Antibody Fv variants against the HARE-type domain of RNA polymerase subunit delta

The target was the HARE-type helix-turn-helix domain of the probable DNA-directed RNA polymerase subunit delta from Pediococcus pentosaceus. The site comprised a helical surface and an adjoining pair of strands joined by a short loop. Every structure and outcome described here was computed by a predictive model, and none was measured.

Target sequence: LSMIEVAHAILAKSGEPMAFVDLANAVQSYLDKTDEEFRNRLSQFYTDLNVDGSFISLGENTWGLRTW

Starting Fv: VH: QLQLQESGPGLVKPSETLTLTCTVSGGSVSDSSYIWVWIRQPPGKGLEWIGHIVINGNSNYNPSLKSRVTVSVDTSKNQFSLKLNSVAATDTALYYCARALLEDMYGDDTIWGQGTLVTVSS VL: QSALTQPASVSGSPGQSITISCTGTSSDVGRYGDVSWYQQHPGKAPELMIYKDSERASGVSDRFSGSKSGNTASLTISGLQAEDEADYYCSSFDVALHLVFGGGTKLTVL

Predicted complex (target, then binder):
């Protein structure tokens, strides 16, 4: 599963907006990634959130799903 | 050749709102590949990140400033702006705008403006 | 306040090597943040020297190298020259992608 697919599932299950840091930590935990493994992916994850049409920013780096 | 140019008042009175504008030429503020950034440096002191915005509206601000800061984009003028409310003498600084690649987040492709000095004084 | 810690000043003689440290936390330098280093001469804008911990920016001499171990990043300048006299700033991201700068280090070449 990709980081963005996991993020979508986390938000869908939560049903509530999540700050970027909380979402990133939840994705890292689900994928069982070490800090070193995840560190090189963080900026790509942020990029993917910003360009993926399924996600919407609620301001101040807080994320939800467009379908809400 | 992309260029960034800061503009705004050189002098602002305490408790007023500081508004600065960064004009982008040779590129577009609508380009979703980039973040649009404000950084400042008080005289004789270090660098302080203020925040950034992405064209989709996602903003990310320095926690120490976020209650007073708004960064916005004006696509019709190809500009992005900084609004800082309720300024005090401690907001006196050289203000820079910048553009960085979203993917690299301040890598070698980052472009800085020349900076504009703002003094807060009665 | 999450400023990264740098020594206030360092000095060296021409031809020597010096190292400037940048200490953060496991939530920035030690975890997610790529460390960058900037050089700033008096009256000038900062210039990027190193990014992604150890990558030299275009046009930067190989006398400049960056490294990171744990929560501490280091900029090493070998073959010190008079023109290296400047202020040096490190930066890193925290876990929320807030950019955090170090307080700066004044390098004096004696």
């Amino acid at each position: 599963l990709s980081m963005i697919e996991v993020a979508h599932a986390i938000l869908a299950k939560s049903g509530e907006p999540m700050a970027f840091v909380d979402l990133a930590n939840a994705v890292q935990s689900y994928l069982d990634k070490t800090d070193e493994e995840f560190r090189n992916r963080l900026s790509q994850f942020y990029t993917d959130l910003n360009v993926d049409g399924s996600f919407i920013s609620l301001g101040e780096n807080t994320w939800g799903l467009r379908t809400w | 050749q992309l260029q960034l140019q800061e503009s705004g008042p050189g002098l602002v009175k305490p408790s007023e709102t500081l508004t600065l504008t960064c004009t982008v030429s040779g590129g577009s503020v609508s380009d979703s590949s980039y973040i649009w950034v404000w950084i400042r440096q008080p005289p004789g002191k270090g660098l302080e990140w203020i925040g950034h915005i992405v064209i989709n509206g996602n903003s990310n601000y320095n926690p120490s400033l976020k209650s007073r800061v708004t960064v916005s984009v004006d696509t019709s003028k190809n500009q992005f702006s900084l609004k800082l409310n309720s300024v005090a003498a401690t907001d006196t600084a050289l203000y820079y705008c910048a553009r960085a690649l979203l993917e690299d987040m301040y890598g070698d492709d980052t472009i800085w403006g020349q900076g504009t000095l703002v003094t807060v004084s009665s | 306040q999450s400023a990264l810690t740098q020594p206030a000043s360092v000095s060296g003689s021409p031809g020597q090597s010096i190292t400037i440290s940048c200490t953060g936390t496991s939530s920035d330098v030690g975890r997610y943040g790529d460390v960058s280093w900037y050089q700033q001469h008096p009256g000038k804008a900062p210039e990027l020297m190193i990014y992604k911990d150890s990558e030299r920016a275009s046009g930067v001499s190989d006398r400049f190298s960056g490294s990171k171990s744990g929560n501490t990043a280091s900029l090493t300048i070998s073959g010190l020259q008079a023109e290296d006299e400047a202020d040096y700033y490190c930066s890193s991201f925290d876990v929320a992608l807030h950019l955090v700068f170090g307080g700066g280090t004044k390098l004096t070449v004696l």

Numbering is sequential along each chain, and antibody residues are marked VH or VL. In the starting model, CDR-H2 lay across target Y46, N50, S57 and W63 and the loop at E60 and N61, while CDR-H3 met target Y46 and T47. CDR-L3 covered target F20, V21, L42 and Y46, and CDR-L1 reached toward N25, Q28 and D35. Each step was made on the best design so far, termed the baseline.

Step 1 combined VH H52->L with VL D53->E. The histidine had rested against target Y46 and hydrogen-bonded to it, whereas the aspartate had no consistent partner. The variant came out level in the prediction and was not retained. The leucine only grazed Y46, but the longer glutamate formed a salt bridge with target R39, so a loss and a gain may have cancelled.

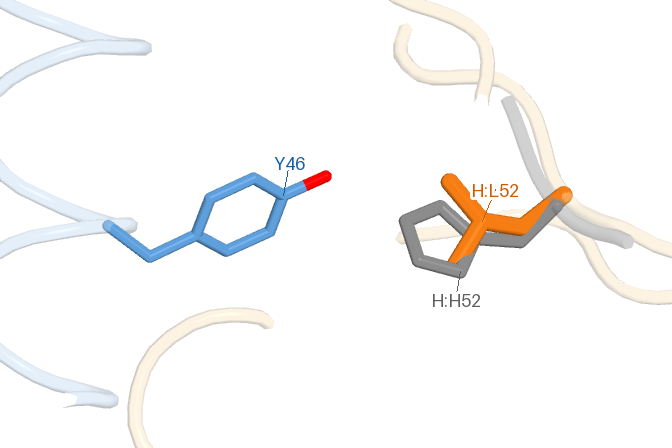
VH H52->L beside target Y46, with the old side chain in gray, the new one in orange and the target in blue. These views use one predicted model apiece and draw its polar contacts as dashes; the text counts only contacts that most of the models share.

Step 2 introduced VH N56->T and VH N58->S. VH N56 had hydrogen-bonded to both the backbone and side chain of target N50. VH N58 had bonded to target Y46, N50, S57 and the N61 backbone while lying against S57 and W63. This pair came out behind in the prediction. Each replacement made only a backbone-mediated bond with N50, suggesting that the shorter hydroxyl side chains could not span the network made by the amides.

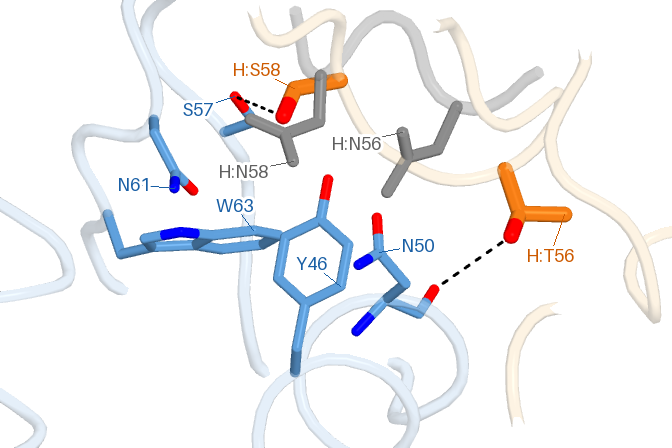
VH N56->T and VH N58->S with target Y46, N50, S57, N61 and W63.

In step 3, VH N58->V alone replaced the amide lying among target Y46, N50, S57 and W63. The prediction put it far behind the baseline, and no reliable binding arrangement emerged. Valine has no side-chain donor or acceptor, and it probably left the surrounding polar groups unsatisfied.

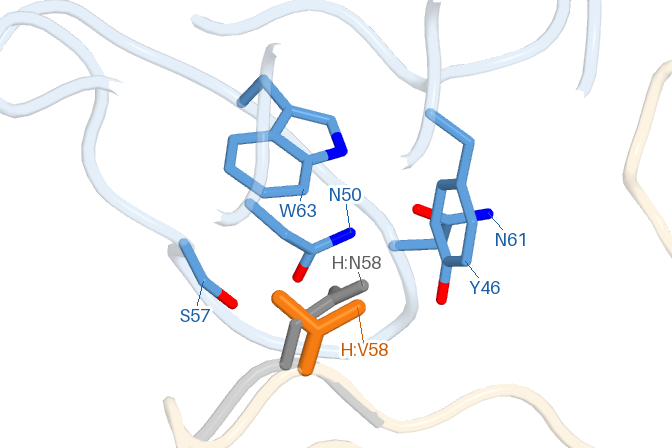
VH N58->V with target Y46, N50, S57, N61 and W63.

Step 4 paired VH N56->T, at the contact with target N50, with VH S59->T. The serine had paired its backbone with target E60 and N61 and also bonded to the E60 backbone through its side chain. The predicted result was about even, leaving the baseline unchanged. VH T59 preserved the loop bonds, presumably because it retained a hydroxyl. VH T56 lay against N50 and bonded to its backbone, but no longer to its side chain.

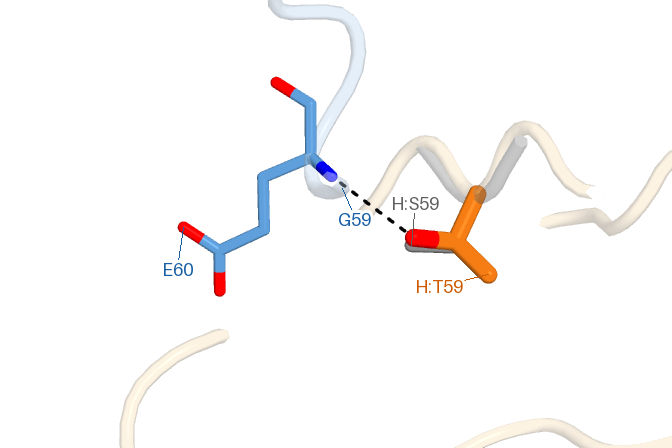
VH S59->T beside target G59 and E60.

Step 5 changed both asparagines that bonded to target N50, through VH N56->I and VH N58->S. The variant fell far behind in the prediction and could not be placed on the target with confidence. It differed from step 2 only in having isoleucine instead of threonine at VH 56, so removing the remaining polar group there, or adding bulk, likely deepened the loss.

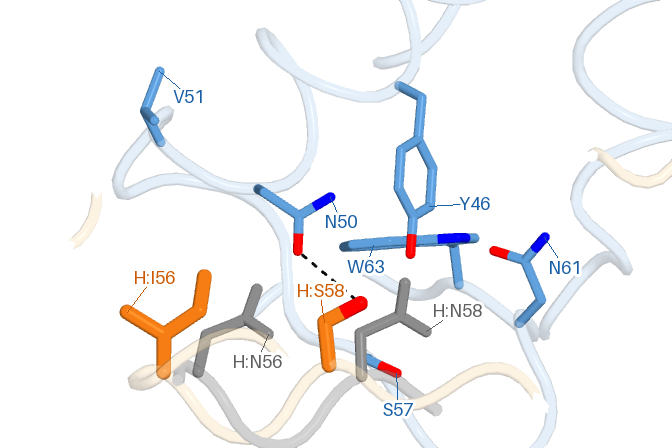
VH N56->I and VH N58->S with target Y46, N50, V51, S57, N61 and W63.

Step 6 made VH S59->A, beside the target E60 loop, and VH M105->D, where methionine had leaned on target Y46. Together they came out behind in the prediction. The alanine scarcely met the loop, and the aspartate only brushed target N40 and S43. Either the lost loop bonds or the exchange of a nonpolar ring contact for a short charged group could have been responsible.

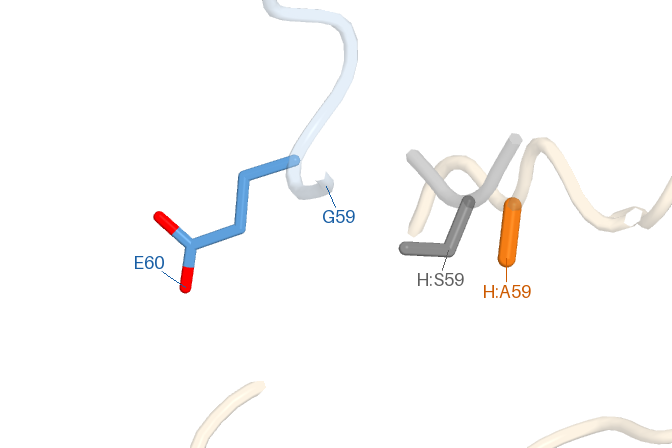
VH S59->A beside target G59 and E60.

Step 7 tested VL A96->S, at a residue whose backbone had bonded to target N61. It drew level with the baseline in the prediction and was not carried forward. The serine made only glancing contact with target V21 and N61, suggesting that little depended on the original bond.

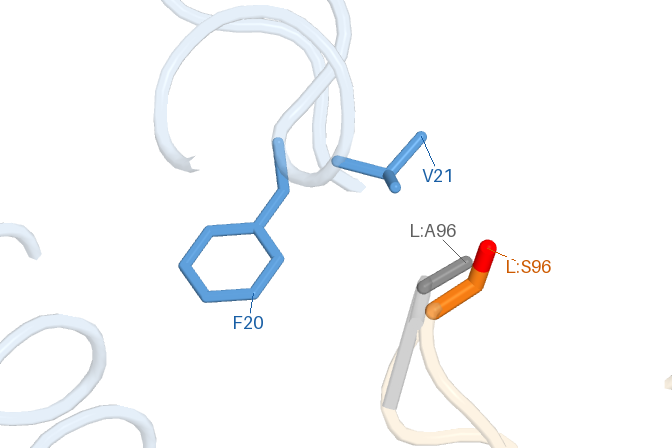
VL A96->S near target F20 and V21.

Step 8 joined VH E103->D to VL L97->F. The glutamate had lain against target T47, and the leucine against the hydrophobic patch of F20, L42 and Y46. The prediction placed this variant behind. The aspartate hardly reached T47, while the phenylalanine met F20, S43 and Y46 but lost L42. VH H52 also lost its packing against target Y46. The rigid ring may have fitted poorly, although its effect was not separated from that of the shorter acid.

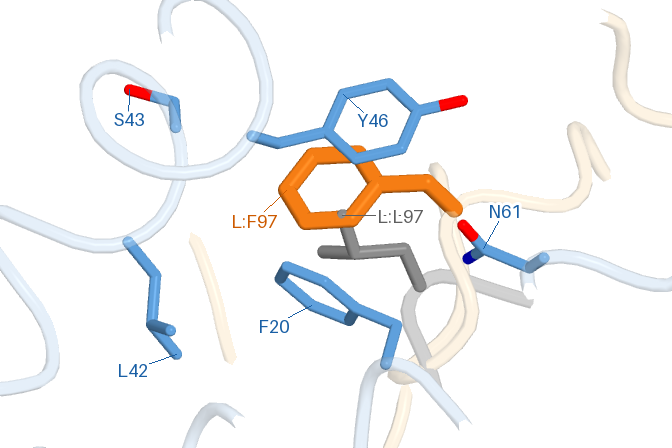
VL L97->F with target F20, L42, S43, Y46 and N61.

Step 9 examined VH N56->T by itself, at the asparagine that bonded to both parts of target N50. It came out behind in the prediction. Only the bond to the N50 backbone survived, which pointed to a contribution from the side-chain bond. Since the same mutation had been level in step 4, the accompanying VH S59->T may have compensated there.

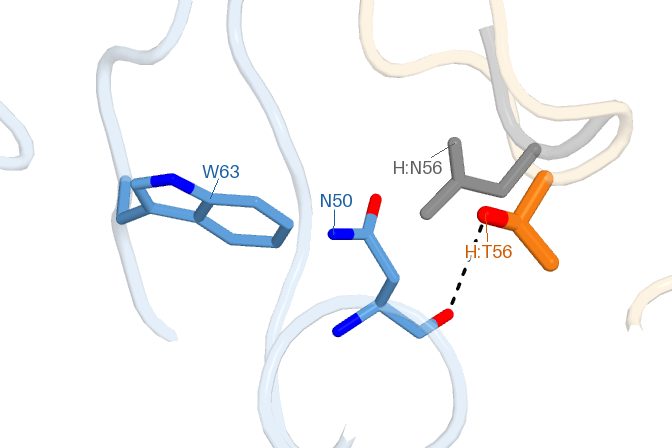
VH N56->T beside target N50 and W63.

Step 10 introduced VH N60->Y and VL G33->Y. The asparagine had rested on target N61, and the glycine had been at the margin of contact with target R39. The variant came out far behind in the prediction, without a dependable model of the complex. Either large ring could have crowded the interface, but no contacts were available to establish this.

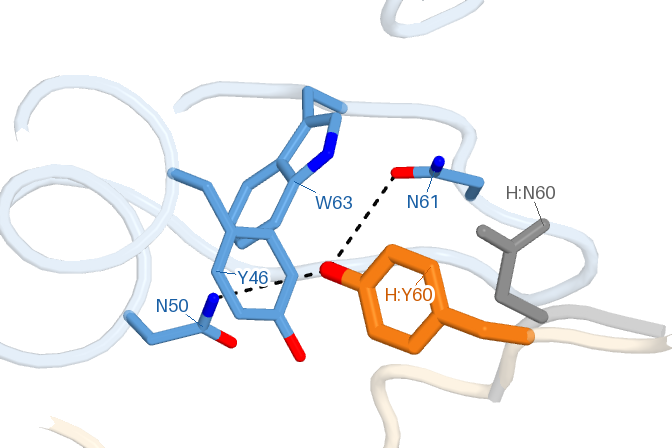
VH N60->Y with target Y46, N50, N61 and W63.

In step 11, VH N60->P altered the same contact with target N61. The prediction left it behind the baseline. Proline still lay against N61, and VH N58 gained contacts there, but neighboring VH S59 lost its hydrogen bonds to the target loop. The constrained proline backbone probably disturbed the pairing of the two main chains.

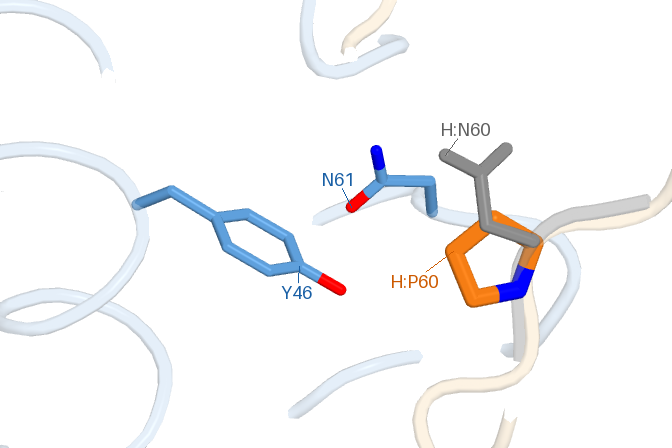
VH N60->P with target Y46 and N61.

Step 12 combined VH H52->L and VH N58->K, replacing two hydrogen-bond partners of target Y46. This design ended far behind in the prediction, and its placement was uncertain. Because the leucine had been tolerated in step 1, albeit with another mutation, the likelier cause was the long, charged lysine in a space occupied by a compact amide.

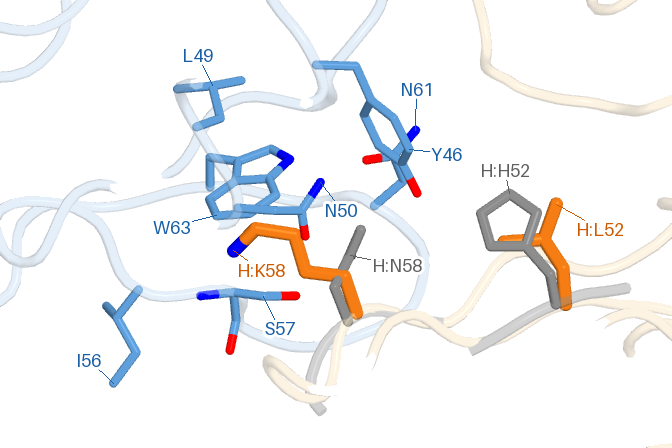
VH H52->L and VH N58->K, superimposed on the earlier design's pose, with target Y46, N50, S57, N61 and W63.

Step 13 paired VH S59->T, at the target E60 and N61 loop, with VL V95->I, where valine had contacted target V21. The variant came out ahead in the prediction and became the baseline. Threonine kept the loop bonds, while isoleucine extended its reach from V21 to target A24 and L42. Fuller hydrophobic packing was a plausible reason, but steps 4 and 9 also suggested a role for threonine, and neither mutation was tested alone.

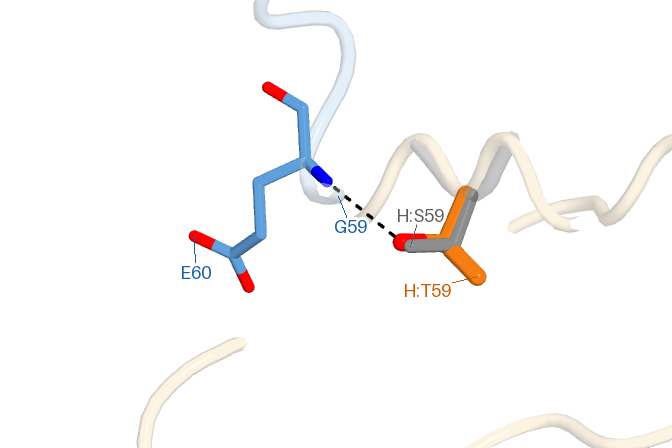
VH S59->T with target G59 and E60.

Step 14 made VH N56->R, at the target N50 contact, and VL R31->K. In this baseline, VL R31 had formed a salt bridge with target D35 and bonded through its backbone to target R39. The pair came out far behind in the prediction. Lysine preserved those contacts, whereas VH R56 gave up its N50 bonds for the backbone of target D52 and F55 and approached target R66. The lost bonds and the repulsion between arginines offered the likelier explanation.

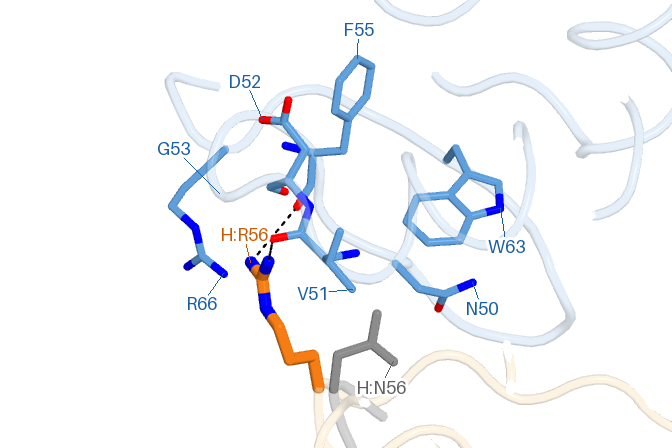
VH N56->R with target N50, D52, F55, W63 and R66.

Step 15 introduced VH V54->L and VH E103->S. The valine had touched target N50, and the glutamate's backbone had bonded to target S43 and T47. In the prediction, the variant fell behind. Leucine maintained the N50 contact, but serine lost the bonds and only skimmed T47. A shift in CDR-H3 may have been responsible, though a cost from the larger leucine could not be excluded.

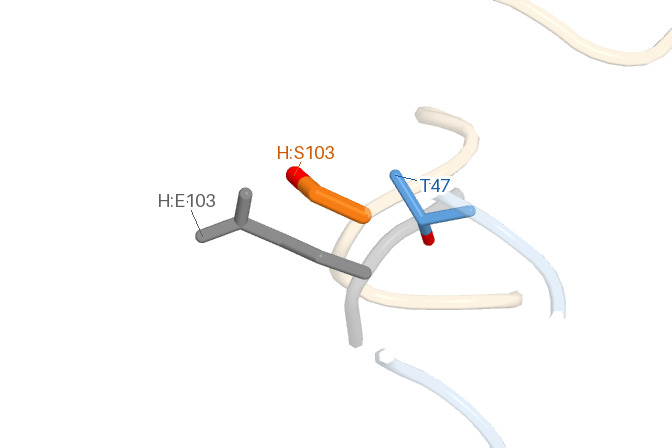
VH E103->S beside target T47.

Step 16 changed adjacent CDR-L1 residues through VL G30->E and VL R31->V. The glycine had lightly touched target R39, while the arginine had engaged target D35 and R39. The prediction put the pair ahead, and both mutations entered the baseline. The contacts did not explain this result, since valine had no persistent partner and glutamate only grazed R39. A less positive loop may have suited the neighborhood of that target arginine.

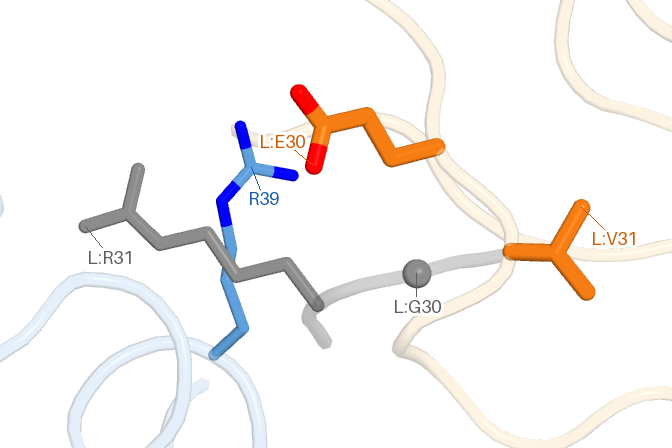
VL G30->E and VL R31->V near target R39, with the old binder superimposed on the new pose.

Step 17 tested VL L97->M, where leucine had covered target F20, L42 and Y46. It came out ahead in the prediction and was retained. Methionine kept those partners and added target S43, while VL Y32 gained packing against target F38 and L42. The flexible, unbranched side chain probably followed this surface more closely than leucine did.

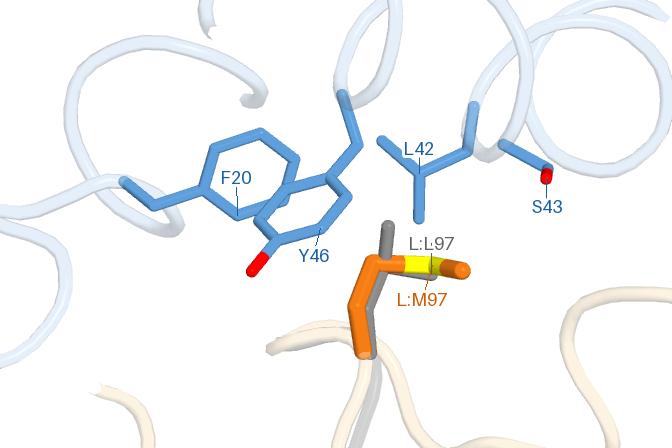
VL L97->M with target F20, L42, S43 and Y46.

Step 18 made VL G33->N, at a glycine in marginal contact with target R39. The prediction was essentially unchanged, and the baseline stood. Asparagine only brushed target R39 and S43. VL D34 gained a hydrogen bond to S43, but VL Y32 lost its packing against target F38 and L42, changes that may have offset each other.

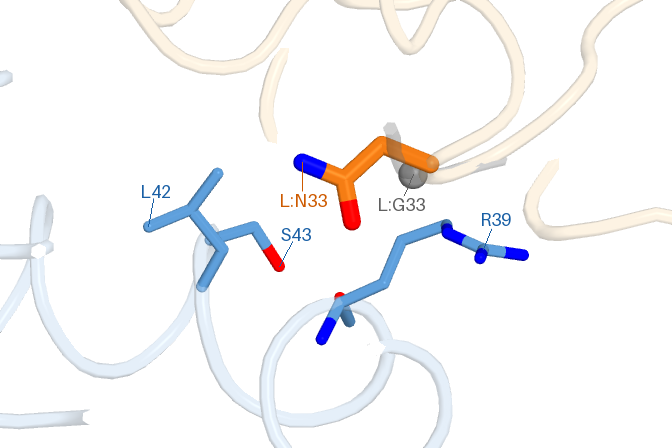
VL G33->N with target R39, L42 and S43.

The best design was that of step 17, which carried VH S59->T together with VL G30->E, R31->V, V95->I and L97->M. It came out far ahead of the starting Fv in the prediction, with a confidently modelled interface. In this complex, VL E30 formed a salt bridge with target R39, and VL I95 lay against target V21 and F38.

Final Fv: VH: QLQLQESGPGLVKPSETLTLTCTVSGGSVSDSSYIWVWIRQPPGKGLEWIGHIVINGNTNYNPSLKSRVTVSVDTSKNQFSLKLNSVAATDTALYYCARALLEDMYGDDTIWGQGTLVTVSS VL: QSALTQPASVSGSPGQSITISCTGTSSDVEVYGDVSWYQQHPGKAPELMIYKDSERASGVSDRFSGSKSGNTASLTISGLQAEDEADYYCSSFDIAMHLVFGGGTKLTVL

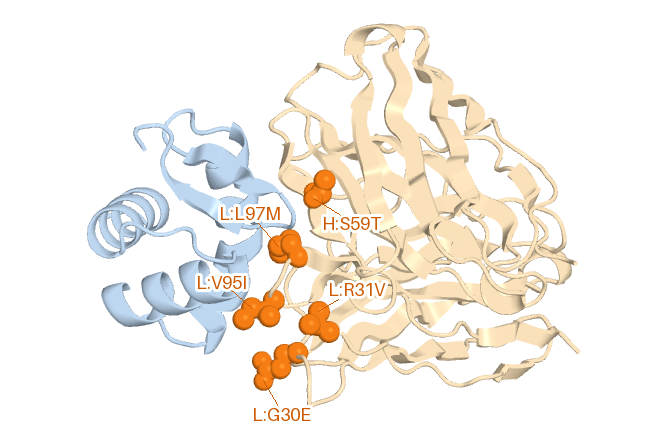
The whole final complex, with the target in pale blue, the Fv in pale orange and side chains that differ from the start as orange spheres.

Overall, the predictions favored a compact, polar CDR-H2 against target Y46, N50, S57 and the E60 and N61 loop. This meant asparagine at VH 56 and VH 58, a hydroxyl residue such as threonine at VH 59, and asparagine at VH 60. Every variant that replaced VH N58 fell behind, as did those with proline at VH 60, arginine or isoleucine at VH 56, or tyrosines at both VH 60 and VL 33. The favored design also kept VH H52 and VH M105 against target Y46 and retained VH E103, although these positions were varied only in pairs.

On the helical surface formed by target F20, V21, F38, L42 and Y46, the predictions favored isoleucine at VL 95 and flexible methionine at VL 97, supported by VL Y32. The one variant with a rigid aromatic ring at VL 97 fell behind. Near target R39, they favored glutamate at VL 30 together with neutral valine in place of arginine at VL 31.